A tryptophan on one helix, near a patch of isoleucines and a short loop, marked the binding site on the target, a HEPN AbiU2-like domain-containing protein from Gammaproteobacteria. The starting design was a helical minibinder of 65 residues. All structures and binding effects described here came from computation, and none was measured.

Target sequence: MSAKWVEIEQILTDLLGDLTMAVTVLKDYESKPFMKESQNLAKRQCIWRLCTFSLVINCCKYVELNTKYGNEFNKLIPEHNKVRGQFNESVKKNKAINKLRNHCVAHVSDKSVHLSPIEVQKEIIEMFGGQHADDFLNWVCPDNLESTNKTESLVGVIWLLRDAVSSKL

Starting binder sequence: QTDEELLKELQEKAEEMLENSDKKSKKDLKEEAFDIFEYYVERVSKENHKIVEEMVAELLFELFF

Predicted structure:
Amino acid sequence: MSAKWVEIEQILTDLLGDLTMAVTVLKDYESKPFMKESQNLAKRQCIWRLCTFSLVINCCKYVELNTKYGNEFNKLIPEHNKVRGQFNESVKKNKAINKLRNHCVAHVSDKSVHLSPIEVQKEIIEMFGGQHADDFLNWVCPDNLESTNKTESLVGVIWLLRDAVSSKL
Amino acid sequence: QTDEELLKELQEKAEEMLENSDKKSKKDLKEEAFDIFEYYVERVSKENHKIVEEMVAELLFELFF
């Protein structure tokens, strides 16, 4: 097994952890009634911004991984090619993800890529599919990941890919 | 109509939207929030455009997050 496959396995492991944690933190904080009190609004907004931008960056890394190593995945673990590609296309179709990534990583002085507060909210709502955040969060990582069909969530698919790669190392 | 009166109106409209949000589709809520933004940003003085932006961004946060 080449050093390339050790690298791919590590990237999948990091994506699995980072995407899971971002969703788990949001769900945990949103389950607490005190976080919805008005004195906590600023804190709640900060937590959402931090976790949402982590989700954006890591979704982009999933697409980059598939762009760079798609042929290797097709050869080593062809049994997952369909579901891997379906989720890759779902992220790519979500144009708001790329806009938000550019906003997150732009230099402070680069006005051409910065979004105003209302533009940021618009793009996050677009990322959610114009719906409440819960649907998007569950598409990334459902509450009961171990007992659910892993082909139905982004984190589930990444888990399948990581396990398949690991079994061949 | 003064900026203070306009911002008070905006806050009252935002609170009404939040109170009645379960009675409207997400599409309608999004359209109404941006209609509110456009109405008030055009009518308040330039120094208060950022306040209008922030108030509507907070409204959208409460509606969709």

Each variant carried one substitution and was compared with the parent sequence, the best design up to that point.

A57I changed a small residue in binder helix 3 that lay against target P117 and made a backbone hydrogen bond to Q121. Per the model, it probably enhanced recognition of the target greatly, and it was carried forward. Isoleucine kept both interactions and packed against I118 and Q121 as well, while binder E53 gained a hydrogen bond to the I118 backbone. The larger branched side chain likely filled space that alanine had left empty.

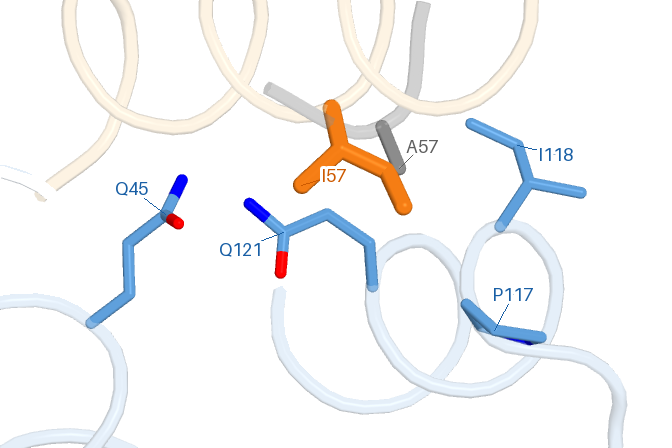
A57I beside target P117, I118 and Q121, with the old side chain in gray, the new one in orange and target residues in blue. Dashes in these pictures mark polar contacts in a single prediction; the text goes by what most predictions agree on, which may be fewer bonds.

F65W enlarged the binder's C-terminal residue, which nestled among target W48, Q121, I124, I125 and F128. It left the binder a weaker one in the prediction and was dropped. Tryptophan reached A133 and formed a backbone hydrogen bond with H132, but lost Q121, and binder K26 and F64 lost contacts with the target loop. The bulkier ring may have crowded this pocket.

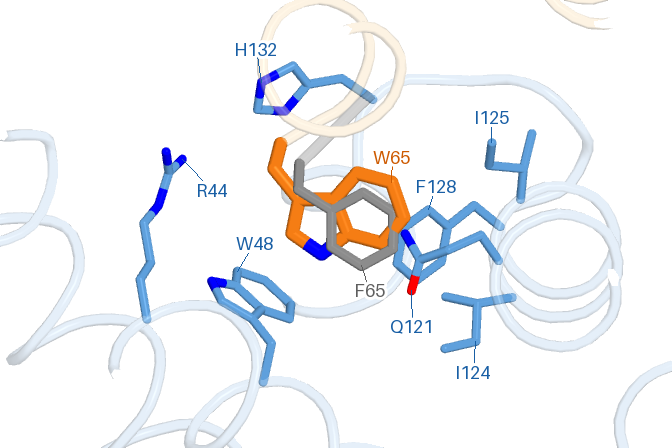
F65W with target W48, I124, F128 and H132.

F37W altered a residue in binder helix 2 that rested on target I118. Against the target, it made for an essentially unchanged binder in the model and was not kept. Tryptophan still touched only I118, so its added surface apparently found no use.

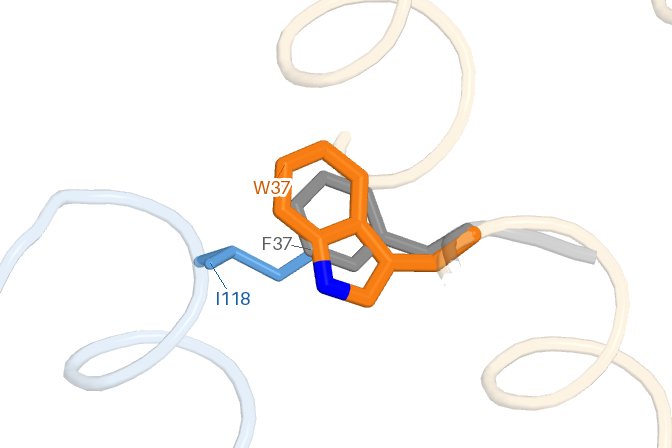
F37W next to target I118.

F65M replaced the terminal phenylalanine, in its pocket by target W48, with a flexible chain. All told, the variant was predicted to bind more strongly, and it became the parent sequence. Methionine retained W48, I124 and F128 but gave up Q121 and I125. The contacts alone did not explain the gain, although a pliable nonpolar chain may fit here more easily than a ring.

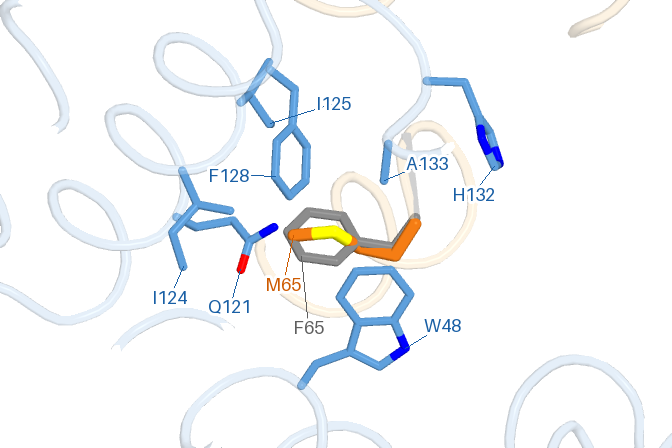
F65M among target W48, I124 and F128.

F37W was then tested alongside M65, again replacing the phenylalanine on target I118. Per the model, it probably left recognition intact, and the parent sequence stood. As before, I118 was the tryptophan's sole partner.

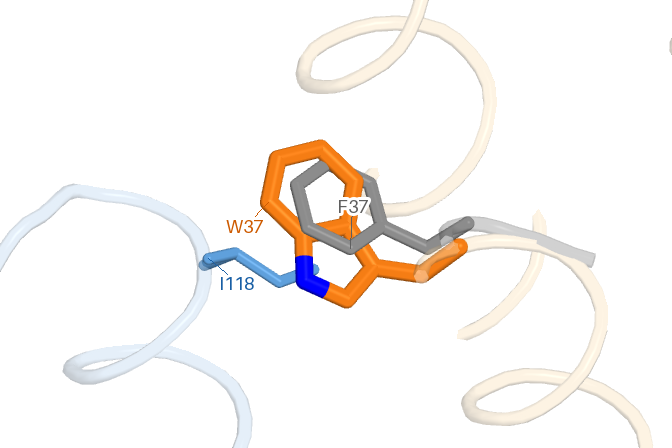
F37W and target I118.

E53L removed a glutamate in binder helix 3 that packed against target P117 and I118 and hydrogen-bonded to the I118 backbone. It left the binder far weaker by prediction and was discarded. The complex could not be modelled reliably, so the new contacts were unknown. Leucine cannot hydrogen-bond through its side chain, a plausible cause of the decline.

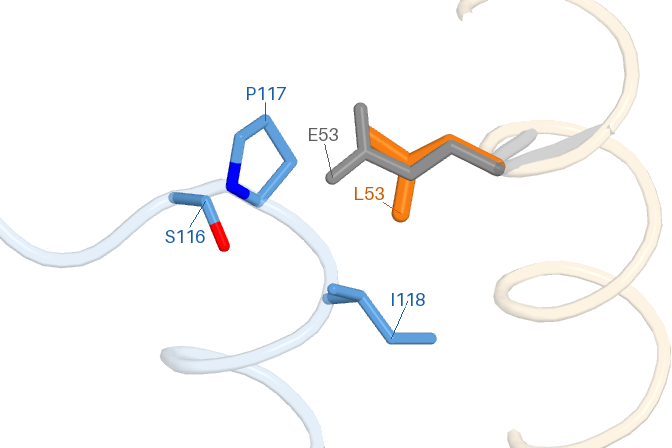
E53L laid onto the earlier design's pose, near target S116, P117 and I118.

E53Y put an aromatic ring in place of the same hydrogen-bonding glutamate. Against the target, it made for a much worse predicted binder and was also set aside. Tyrosine touched I118 but lost P117 and the hydrogen bond, and binder I57 came away from Q121. Both replacements suggested a need for the carboxylate, which is well suited to accepting a bond from a backbone amide near the start of a helix.

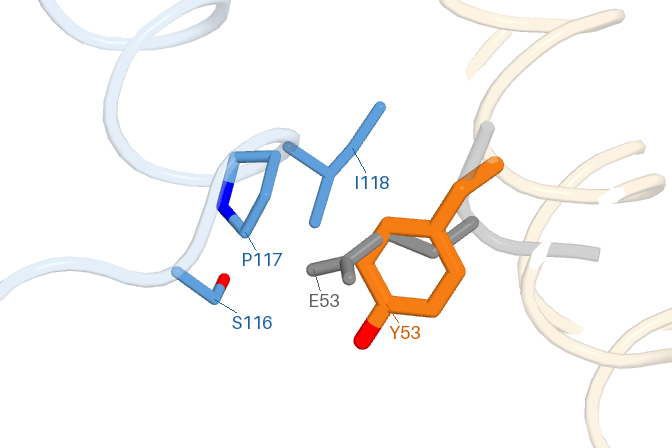
E53Y near target S116, P117 and I118.

V56K introduced a charge in binder helix 3 where valine had leaned on target I118. All told, the variant was expected to bind far more weakly, and it was not retained. No dependable binding arrangement emerged. A long, charged side chain was probably a poor match for the nonpolar cluster around I118.

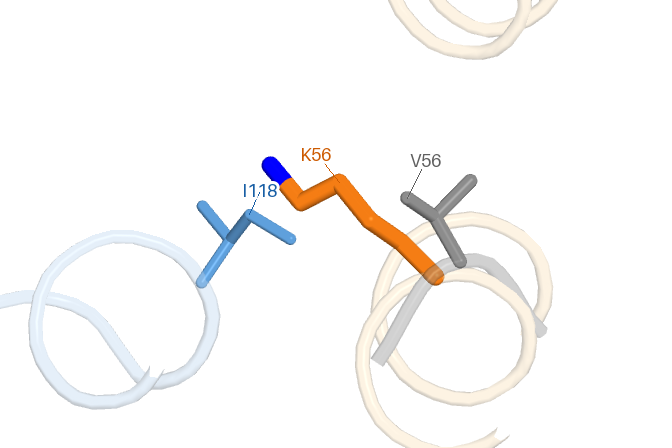
V56K laid onto the earlier design's pose, beside target I118.

F64S shrank a residue at the end of binder helix 3 that contacted target I125, G130 and Q131 and shared a backbone-to-backbone hydrogen bond with A133. Per the model, it probably impaired recognition severely, so F64 stayed. The binder's placement became uncertain. Small, polar serine presumably could not replace the ring's packing between the target helix and loop.

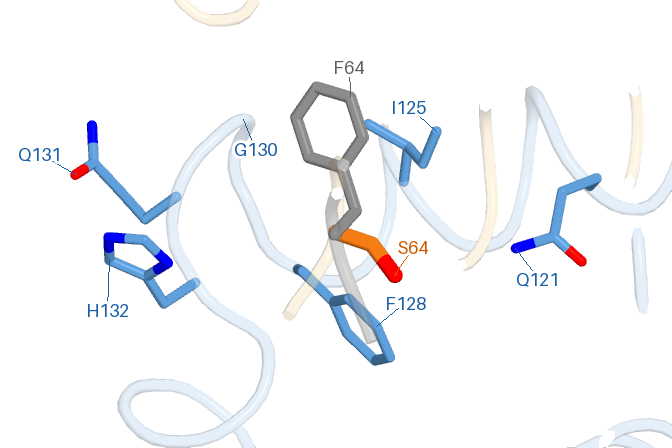
F64S with target I125, G130, Q131 and H132.

F37Y added a hydroxyl to the binder ring lying on target I118. It left the binder about equally good in the model and was not adopted. The contact with I118 persisted and the hydroxyl found no partner, consistent with a position tolerant of different aromatics.

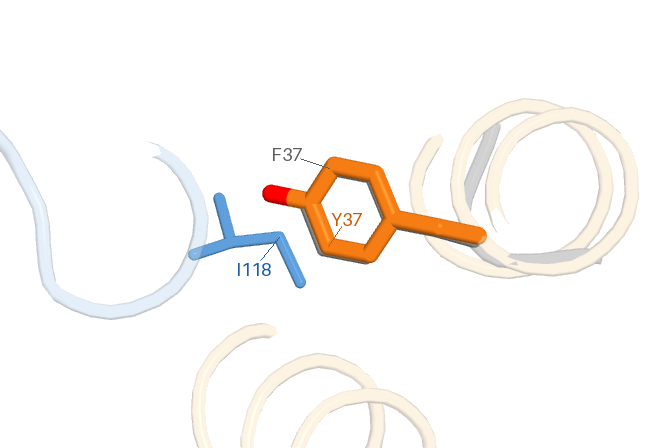
F37Y beside target I118.

I57M exchanged the binder's branched isoleucine, which touched target P117, I118 and Q121, for a linear chain. Against the target, it made for a worse predicted binder, and isoleucine was kept. Methionine lost P117, while binder E53 lost its packing and hydrogen bond with I118 and F64 lost G130, although F61 gained Q121. Isoleucine's compact shape seemed to seat helix 3 better than either alanine or methionine.

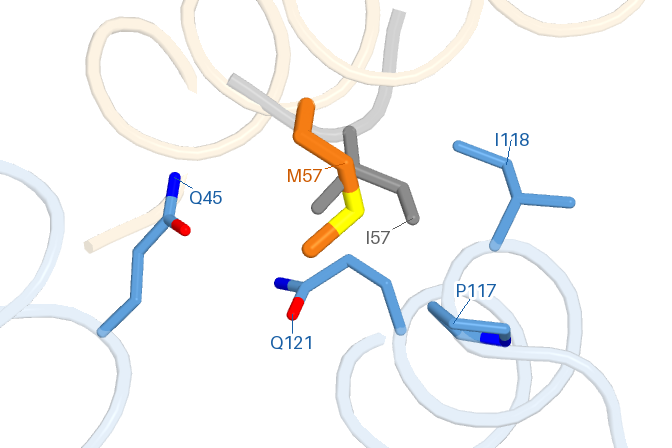
I57M near target P117, I118 and Q121.

K26Y changed a lysine in binder helix 2 that touched Q131 in the target loop. All told, the variant bound more strongly in the model and became the parent sequence. Tyrosine kept Q131 and extended to H132. Its flat ring likely offered the loop a broader packing surface than lysine had.

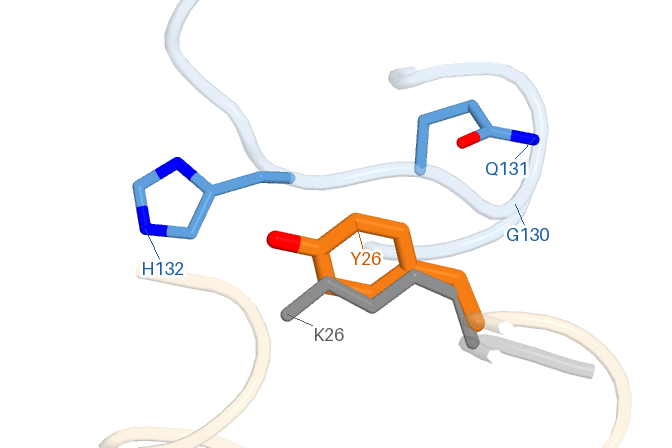
K26Y by target G130, Q131 and H132.

M65Q placed a polar amide at the binder terminus, where methionine met target W48, I124 and F128. Per the model, it probably impaired recognition sharply, and it was dropped. Glutamine held only W48, binder F64 lost its hydrogen bond with A133, and I57 lost Q121. Binder Y26 shifted from H132 to I125 and G129, hydrogen-bonding to the I125 backbone. Since glutamine resembles methionine in size, polarity was the likely problem.

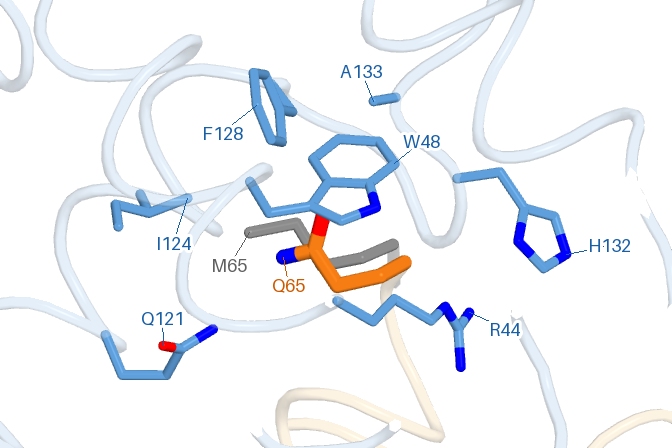
M65Q with target W48, I124, F128 and A133.

Q1P altered the binder's N-terminal residue, which had no consistent contact with the target. It left the binder about as good as before in the prediction and was not carried forward. Proline made no lasting contact either, as might be expected away from the interface.

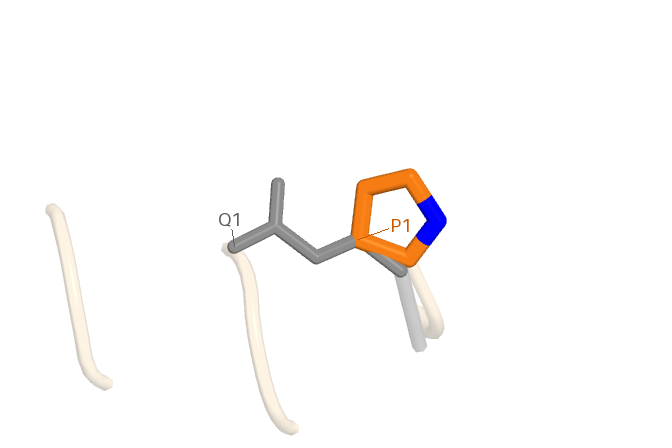
Q1P, with no target residue close enough to be drawn.

F64L substituted an aliphatic chain for the binder ring that packed on target I125 and Q131, at the residue whose backbone bonded to A133. Against the target, it made for a far worse computed binder and was discarded. As with serine, the model settled on no trustworthy complex. Nonpolar character alone thus appeared insufficient, pointing to the size or flatness of phenylalanine.

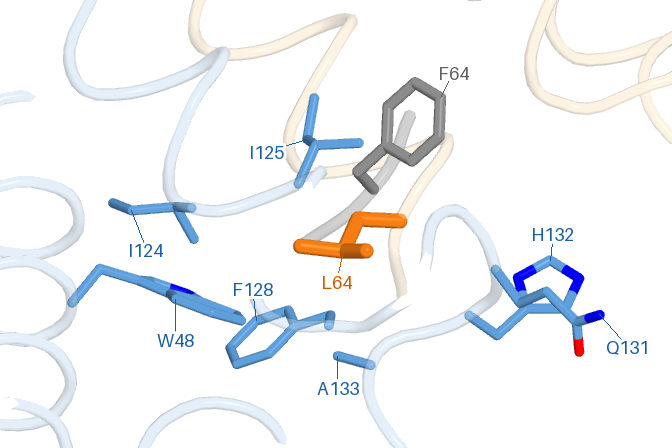
F64L among target I125, F128, Q131 and A133.

F61K replaced a phenylalanine in binder helix 3 that spanned target L41, R44, Q45 and W48. All told, the variant was predicted to bind much more weakly, and F61 was retained. Lysine touched only W48 and Q121, and binder M65 lost I124. New salt bridges, from binder E58 to target R44 and from binder E62 to target K36, did not compensate. Lost ring packing and a positive charge near R44 probably both contributed.

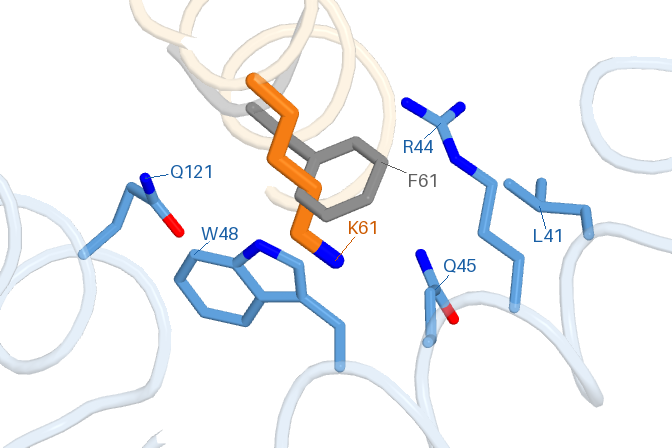
F61K with target L41, R44, Q45 and W48.

M65H set an imidazole where the binder's methionine had packed against target W48, I124 and F128. Per the model, it probably impaired recognition greatly, and the parent sequence was unchanged. Histidine kept W48 and F128 but lost I124. As with glutamine, binder F64 lost its bond to A133 and Y26 moved from H132 toward I125 and G129, again suggesting that the pocket accommodated polar groups poorly.

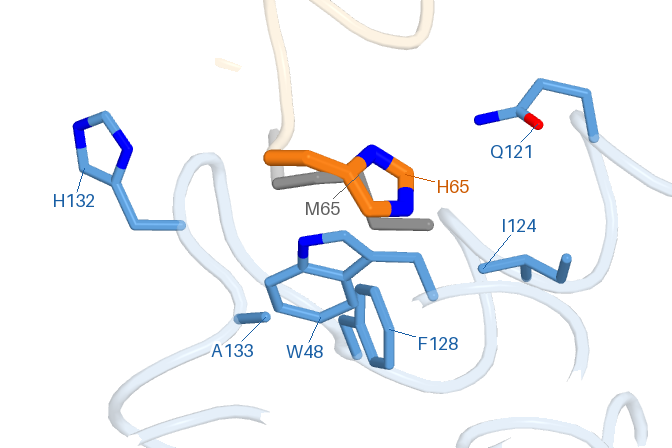
M65H with target W48, I124, F128 and A133.

The best design overall combined K26Y, A57I and F65M. It had a confidently modelled interface and was predicted to bind far better than the starting design.

Final binder sequence: QTDEELLKELQEKAEEMLENSDKKSYKDLKEEAFDIFEYYVERVSKENHKIVEEMVIELLFELFM

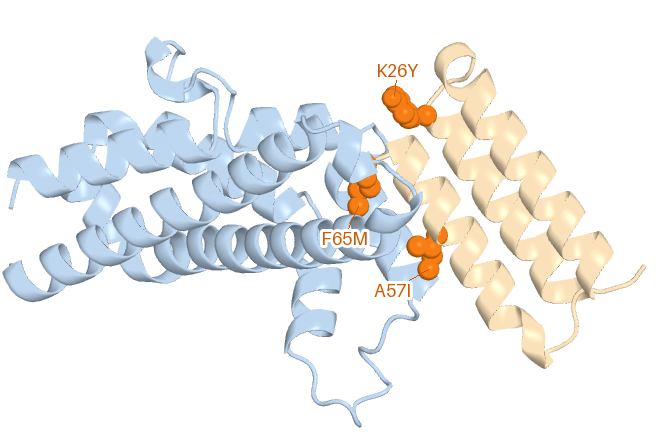
The whole final complex, with the target in pale blue, the binder in pale orange and the side chains that differ from the start as orange spheres.

The predictions favored an interface carried mainly by binder helix 3 and the C terminus. Around target P117 and I118, they favored a hydrogen-bonding glutamate at binder position 53, nonpolar valine at 56 and branched isoleucine at 57. Phenylalanine was preferred at 61, against target L41 and W48, and at 64, between target I125 and the loop. The pocket of target W48, I124 and F128 suited flexible, nonpolar methionine at 65, and tyrosine at 26 added packing on the loop. Position 37 accepted each aromatic tried. Salt bridges from binder K30 to target E126 and binder E62 to target R44 were present in the final model, but those binder positions were never varied.

The predictions argued against replacing E53 with leucine or tyrosine, placing lysine at 56 or 61, shrinking F64, using alanine or methionine at 57, and putting a polar side chain or bulky tryptophan at 65.